A nanobody against a sigma-70 region 2 domain protein

The target is an RNA polymerase sigma-70 region 2 domain-containing protein from Eubacteriales, possibly just one domain of it, and the binder is a 121-residue nanobody.

Target sequence: MKPPLKMLIEKYRNNLYTAAFNVCKNAQDAEDVVQDTFLQYWSQKKEFETEQHIRAWLLRVAINKAKNKNNTFFQAKRVPAGGLYGNPGLPVGGVVRIV

Starting nanobody: QVQLQESGGGLVQAGGSLRLSCAASGTTDGIDATGWYRQAPGKEREFVAAITDTGFRMYADSVKGRFTISRDNAKNTVYLQMNSLKPEDTAVYYCAVTLYDEETGRFYEYWGQGTQVTVSS

Computed backbone of the complex, before any changes:
Amino acid sequence: MKPPLKMLIEKYRNNLYTAAFNVCKNAQDAEDVVQDTFLQYWSQKKEFETEQHIRAWLLRVAINKAKNKNNTFFQAKRVPAGGLYGNPGLPVGGVVRIV
Amino acid sequence: QVQLQESGGGLVQAGGSLRLSCAASGTTDGIDATGWYRQAPGKEREFVAAITDTGFRMYADSVKGRFTISRDNAKNTVYLQMNSLKPEDTAVYYCAVTLYDEETGRFYEYWGQGTQVTVSS
């Protein structure tokens, strides 16, 4: 299943924020995590069997991103960006492209 | 059957600002999100920013704090305010909309023709 992005945001935004804030303890970082979580969802091509699977995936990704915000080990050492954001490529499908 | 028209591109000095516009016409019911993408010569097209029908905003890391996406529902127009422009922002900028068709349960994408942004040092 693949529900409209606006529905998922309306339903889960606050749950993701609370989960992220409980981990990173910073309001701005938690907001960034929520945004980046939905961006990652929107950028990937996977279809889920149920909305409950989507919710679980969103929460897991948000918690992991919030943990990465807490990685204060020398600030200069970071996981490669490709591993955190997924592929930012464009979706392809039943799309009309205008040249 | 959505037509998109970008405007507002041009040549600007580094540190300057531009505002891109994406005007949508035709059957705009069911728009889920409107986004901006860019493609520099020799590079793949990359995501810049998007706004949902309900106003939720998403940005690529490279533009956070410098670019702001917004929507004027009365004009069916989405804007990208680009501040503190850098030569690395030089690209053709494309507007795209994602529609959800409740009848088929499918998403459709429509793309504009692009507008050139050139940032000189």

Numbering runs sequentially along each chain and follows no antibody scheme. The site takes in the target's N-terminal loop, Lys2 to Pro4, the helix carrying Leu5, Lys6, Ile9 and Arg13, and a helical stretch from Val34 to Trp42. Every structure and effect here comes from comparing computed predictions, not from measurement. Each trial mutates the parent sequence, the best design up to that point.

The first trial combines Thr54Ser and Met58Leu in CDR2 with Phe107Tyr in CDR3. Thr54 rests on the target's Lys6, Met58 on its Leu5, Gln35, Phe38 and Leu39, and Phe107 on its N-terminal loop. With these mutations, the predicted interaction is badly undermined. The variant has no reliable placement on the target. Branched leucine may fit poorly where flexible methionine lies, but the three changes cannot be separated.

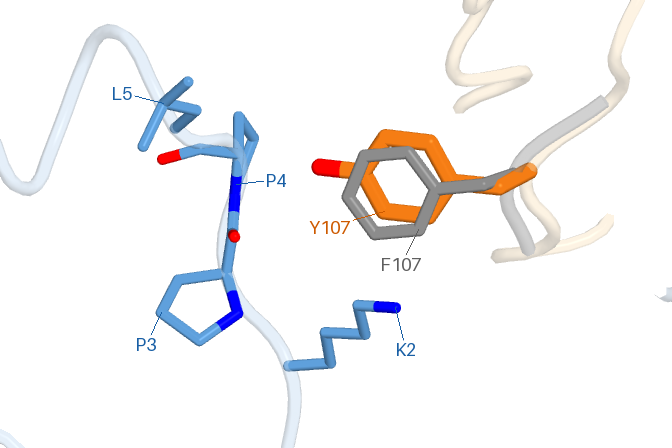
Phe107Tyr laid onto the parent's pose near target Lys2, Pro3 and Pro4, with the old side chain gray, the new one orange and target residues blue. Each close-up shows one of several predicted models, with close polar atoms joined by dashes; the text follows the consensus of the predictions, so the two can differ.

Next come Phe56Tyr in CDR2 and Tyr100Phe and Glu109Trp in CDR3. Phe56 sits among the target's Ile9, Arg13, Val34, Gln35 and Phe38, Tyr100 lies against its Pro4, and Glu109 grazes its C-terminal tail. The set renders the binder far less potent in the prediction, and again no trustworthy pose emerges. An added hydroxyl could crowd position 56, though either CDR3 change could also be responsible.

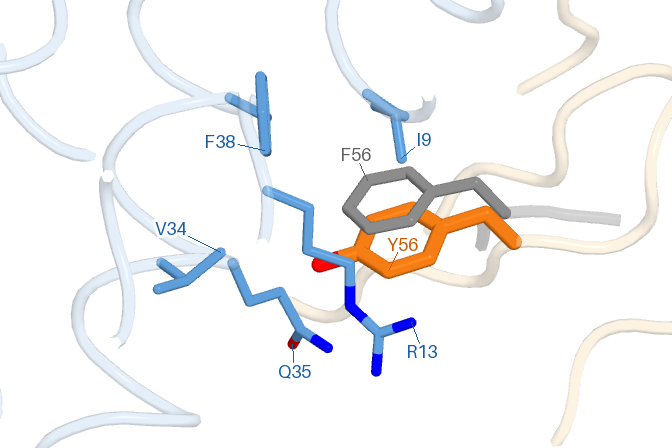
Phe56Tyr with target Ile9, Arg13, Val34, Gln35 and Phe38.

Trial 3 makes Thr54Pro, Phe107His and Glu109Asp, at the positions touching the target's Lys6, N-terminal loop and tail, respectively. The variant looks like a better binder than the parent in the model, and becomes the parent sequence. Pro54 and Asp109 hold no persistent contact, His107 leans only on the target's Lys2, and binder Thr52 now reaches the target's Ile9. The mutated residues touch less than before, so the contacts do not readily explain the gain.

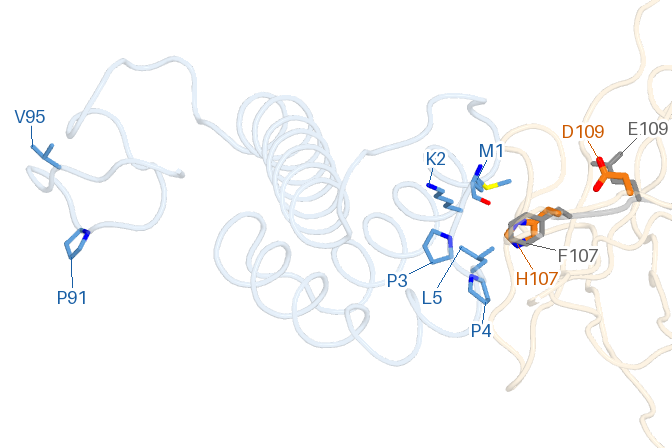
Phe107His and Glu109Asp with target Met1 to Leu5, Pro91 and Val95.

Trial 4 is Asp32Glu in CDR1. Asp32 nestles against the target's Pro4 and Leu5 and hydrogen-bonds to the backbone of its Leu5 and Lys6. The mutation is predicted to weaken the interaction. The binder shifts, and Glu32 keeps only the bond to Leu5, a loss that new contacts from binder Pro54 and His107 apparently cannot offset. Aspartate probably caps the start of this helix, where backbone amides are exposed, and an extra methylene would spoil the geometry.

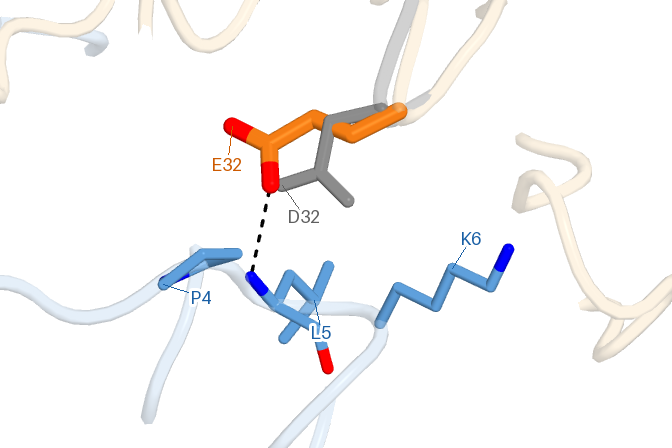
Asp32Glu with target Pro4, Leu5 and Lys6, the parent laid onto the new pose.

Trial 5 is Thr98Asp in CDR3, where the threonine only brushes the target's Trp42. It renders the binder more potent by prediction and is carried forward. Asp98 both packs against Trp42 and hydrogen-bonds to it, presumably at the indole NH. As the pose adjusts, binder His107 bonds to the backbone of target Lys2, and binder Asp109 forms a salt bridge with target Lys45. One well-placed acceptor seems to seat the whole loop better.

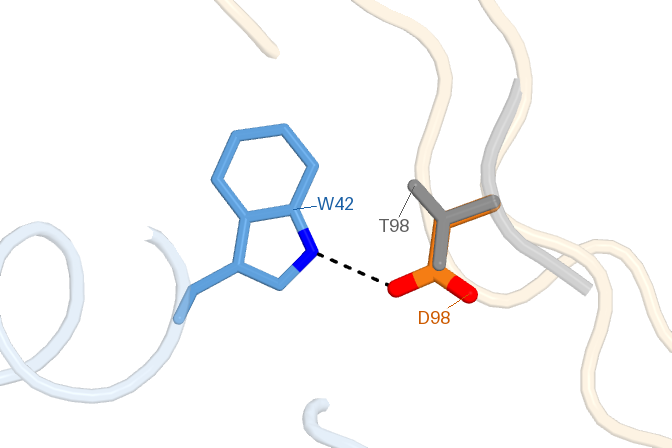
Thr98Asp with target Trp42, the parent laid onto the new pose.

Trial 6 brings Asp32Ser, Phe56Leu and Asp109Glu, altering the helix cap, the ring beside target Ile9 and Phe38, and the partner of target Lys45. The variant looks like a much worse binder in the model, with no credible pose. Serine lacks the charge, leucine the flat ring, and glutamate has a different reach; any of these could contribute.

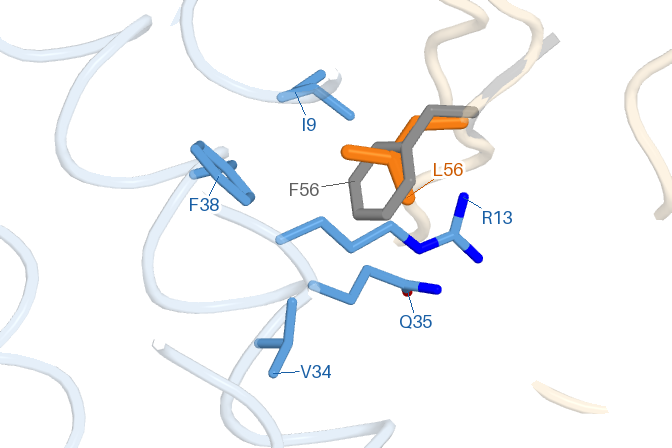
Phe56Leu laid onto the parent's pose, with target Ile9, Arg13, Val34, Gln35 and Phe38.

Trial 7 combines Pro54Ser, Tyr59Asn and Asp98Ser. Pro54 skims the target's Lys6 and Glu10, the backbone of Tyr59 bonds to its Gln35, and Asp98 holds its Trp42. Due to these changes, the computed interaction is undermined. Ser54 stays marginal and Asn59 keeps the backbone bond. Ser98 still touches Trp42 but without the hydrogen bond, while binder Thr52 leaves target Ile9 and the bonds from binder His107 and Asp109 disappear. This largely undoes trial 5, making position 98 the likeliest cause.

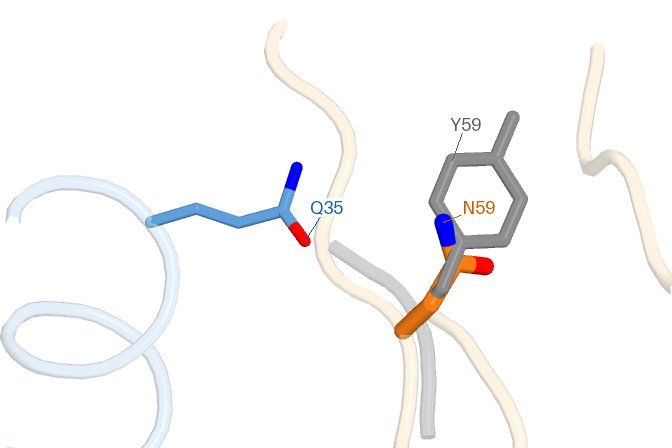
Tyr59Asn with target Gln35.

Trial 8 pairs Asp32Arg, at the helix cap, with Ala50Ser, a CDR2 position lying against the target's Trp42. The pair renders the binder far less potent in the prediction, leaving its placement uncertain. Arginine is poorly suited to accepting bonds from backbone amides and brings positive charge near the target's Lys6, while serine puts a hydroxyl into a nonpolar contact. Both are plausible liabilities.

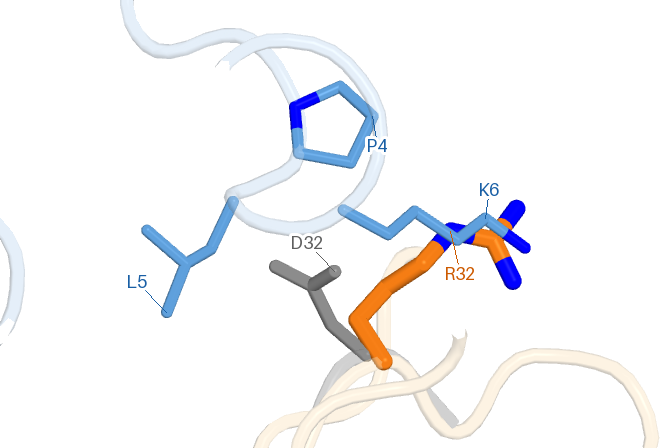
Asp32Arg laid onto the parent's pose, with target Pro4, Leu5 and Lys6.

Trial 9 is Phe56Trp alone, at the ring lodged between the target's helices. This variant looks like a far worse binder in the model. Trp56 retains the target's Ile9, Gln35 and Phe38 but loses its Arg13 and Val34, and the binder moves. Binder Phe47 leaves target Trp42, Thr52 leaves target Ile9, and Arg57 loses a backbone bond to target Gln35. The indole is probably too large to fit without displacing its neighbours.

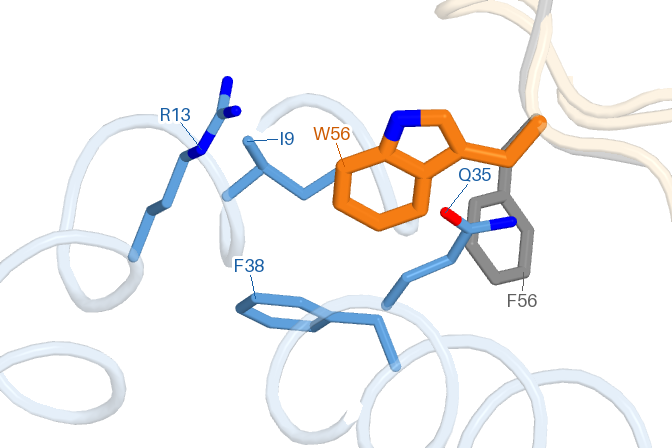
Phe56Trp with target Ile9, Arg13, Gln35 and Phe38, the parent laid onto the new pose.

Trial 10 makes Asp32Gln, Thr52Ala and Asp53Asn. Besides the cap, these affect Thr52, which packs against the target's Leu5 and Ile9, and Asp53, which forms a salt bridge with its Lys6. Together they undermine the predicted interaction. Gln32 preserves both backbone bonds, but Ala52 and Asn53 make only glancing contact and the salt bridge is gone. Reduced packing and the removal of negative charge may both matter.

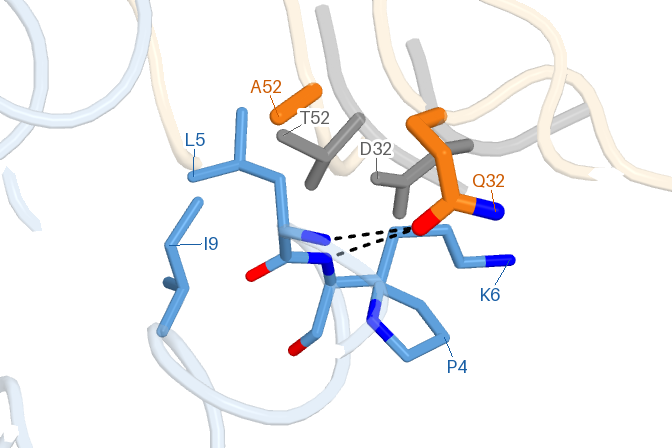
Asp32Gln and Thr52Ala with target Pro4, Leu5, Lys6 and Ile9.

Trial 11 is Asp53Glu, lengthening the acid paired with the target's Lys6. It leaves the binder neither more nor less potent by prediction, and the parent stays. Glu53 still lies against Lys6 but without the salt bridge, suggesting that this pairing is dispensable, at least while an acid remains nearby.

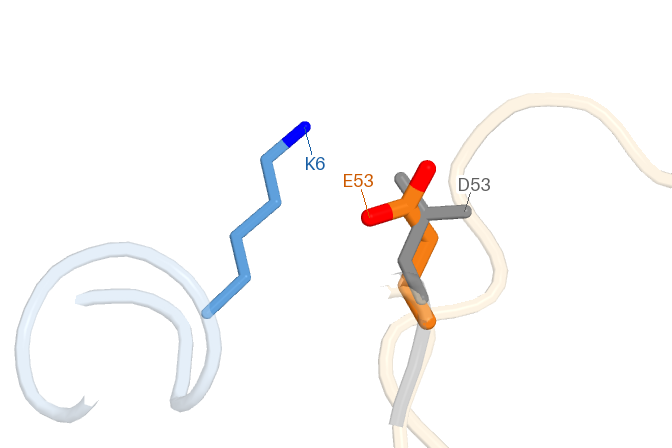
Asp53Glu with target Lys6.

Trial 12 combines Asp32Asn at the cap, Asp53Leu beside the target's Lys6, and Gly105Thr in CDR3, where the glycine grazes its Lys2. The variant looks like a much poorer binder computationally and finds no dependable pose. As in trial 10, both acids near Lys6 are removed, and replacing glycine may additionally strain the loop.

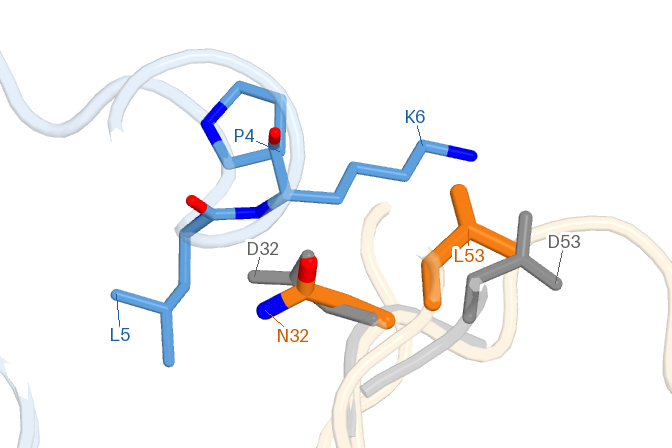
Asp32Asn and Asp53Leu laid onto the parent's pose, with target Pro4, Leu5 and Lys6.

Trial 13 is Glu103Arg, at a CDR3 position with no lasting target contact. The predicted interaction is essentially undisturbed, and the mutation is not kept. Arg103 also stays clear of the target, which is presumably why reversing the charge matters so little.

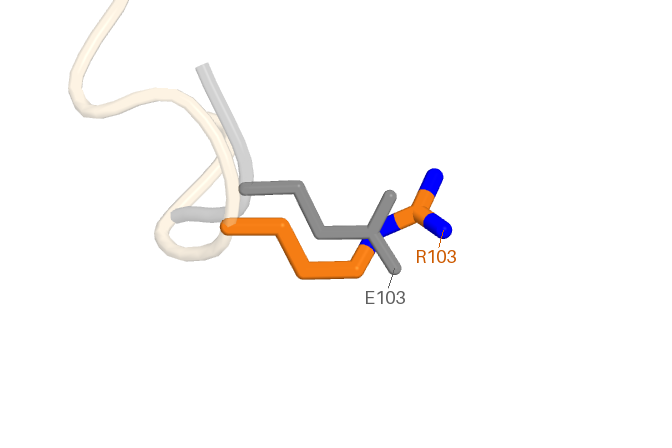
Glu103Arg, with no target residue close enough to be drawn.

Trial 14 is Tyr100Ile, replacing the ring against the target's Pro4. It renders the binder less potent in the model. Ile100 still touches Pro4, but the pose shifts and binder Asp109 loses its salt bridge with target Lys45. Aromatic faces stack well on proline, and a branched aliphatic side chain may support CDR3 less well.

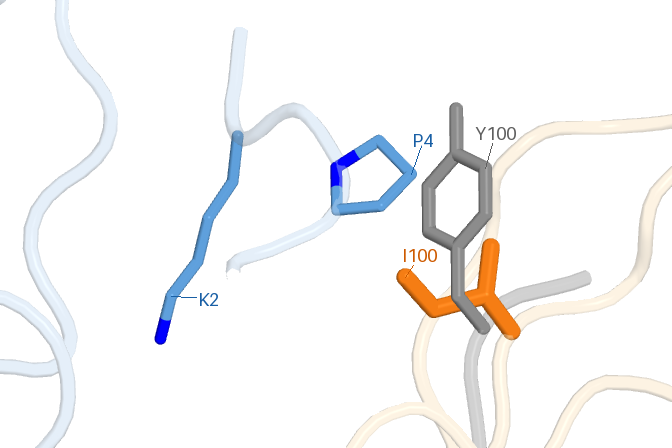
Tyr100Ile with target Lys2 and Pro4.

Trial 15 brings Pro54Tyr, Asp98Tyr and Tyr100Phe, at positions facing the target's Lys6, Trp42 and Pro4, respectively. The variant looks like a far worse binder by prediction, without a convincing pose. A bulky ring replacing the carboxylate at 98 is an obvious suspect. However, Tyr100Phe also appears in trial 2, so the tyrosine hydroxyl may matter too.

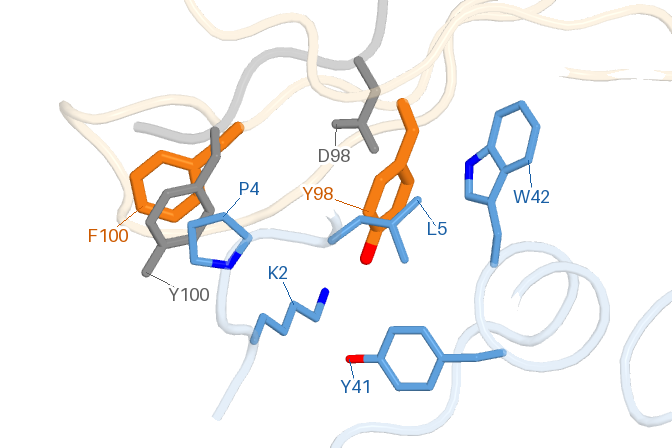
Asp98Tyr and Tyr100Phe with target Lys2, Pro4, Leu5, Tyr41 and Trp42.

Trial 16 pairs Pro54Thr, restoring the starting residue, with Arg57Lys in CDR2. Pro54 has only slight contact with the target's Lys6 and Glu10, and Arg57 bonds through its backbone to target Gln35. Due to this pair, the predicted interaction is reinforced, and the variant becomes the parent sequence. Thr54 rests on Lys6 again and Lys57 keeps the backbone bond, although binder Thr52 loses target Ile9 and binder Phe56 loses target Val34. The restored packing may help, but neither mutation is tested alone.

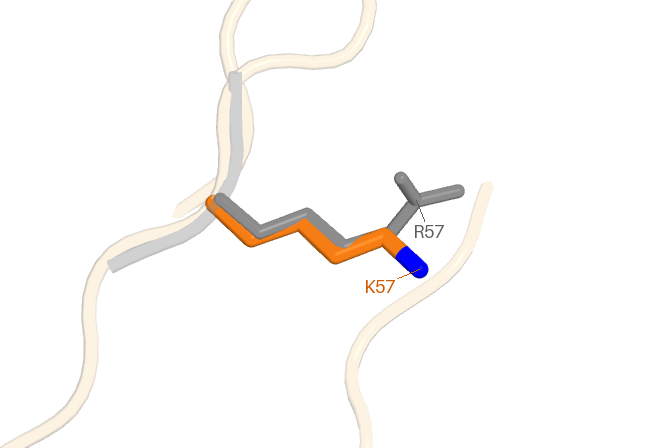
Arg57Lys, with no target residue close enough to be drawn.

Trial 17 combines Phe56Trp with Asp109Tyr. Phe56 now contacts the target's Ile9, Arg13, Gln35 and Phe38, and Asp109 pairs with its Lys45. The mutations render the binder less potent in the prediction. In a shifted pose, Trp56 gains the target's Val34 but loses its Phe38, and Tyr109 merely grazes its Lys2. An oversized ring and a missing salt bridge are both likely costs.

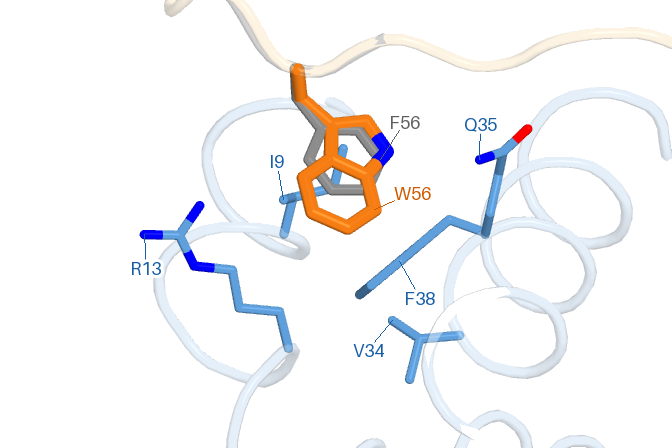
Phe56Trp with target Ile9, Arg13, Val34, Gln35 and Phe38, the parent laid onto the new pose.

Trial 18 makes Lys57Pro and His107Val. The backbone of Lys57 bonds to the target's Gln35, while His107 lies against its Lys2 and bonds to that residue's backbone. The variant looks like a far worse binder in the model. Both hydrogen bonds vanish, leaving only faint contact. Proline constrains the backbone and lacks an amide hydrogen, and valine has no polar group, so each plausibly contributes.

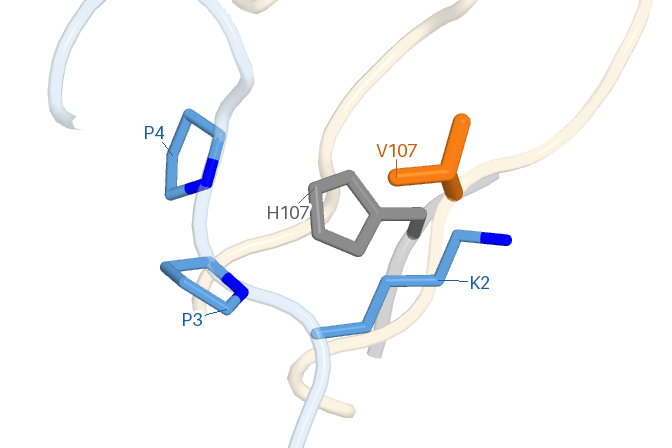
His107Val with target Lys2, Pro3 and Pro4.

The best design is therefore that of trial 16, carrying Arg57Lys, Thr98Asp, Phe107His and Glu109Asp. It is predicted to bind far better than the starting nanobody, with a confidently modelled interface.

Final nanobody: QVQLQESGGGLVQAGGSLRLSCAASGTTDGIDATGWYRQAPGKEREFVAAITDTGFKMYADSVKGRFTISRDNAKNTVYLQMNSLKPEDTAVYYCAVDLYDEETGRHYDYWGQGTQVTVSS

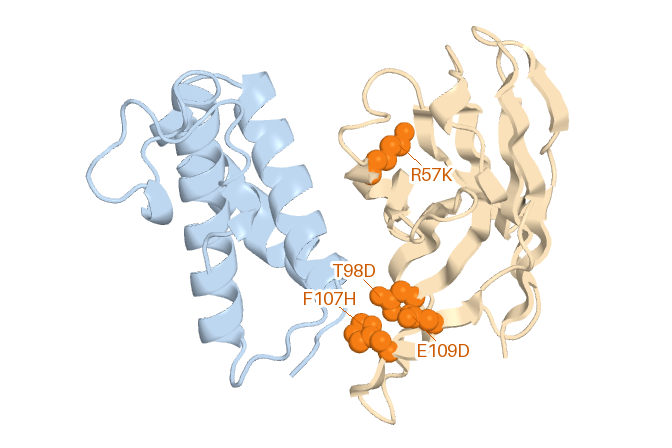
The final complex, with the target pale blue, the binder pale orange and side chains that differ from the start as orange spheres.

The predictions favor a closely fitted nonpolar core with short polar anchors around it. On the binder, Phe56 fills the space by target Ile9 and Phe38, Met58 lies against target Leu5, Phe38 and Leu39, and Ala33, Phe47 and Ala50 meet target Trp42. The binder's backbone at 57 and 59 holds target Gln35, and its Thr52 and Thr54 rest on target Leu5 and Lys6. The best-supported anchors are binder Asp32, at the start of the target's Leu5 helix, and binder Asp98, bonded to target Trp42. Along CDR3, the preferred arrangement puts Tyr100 on target Pro4, His107 at target Lys2 and Asp109 opposite target Lys45.

Single mutations argue against lengthening the binder's acid at 32, enlarging the ring at 56 or replacing the ring at 100 with isoleucine. Combined mutations also caution, less conclusively, against proline at 57 and removing the acids at 32, 53, 98 or 109. The predictions leave room for either acid at 53 and either charge at 103.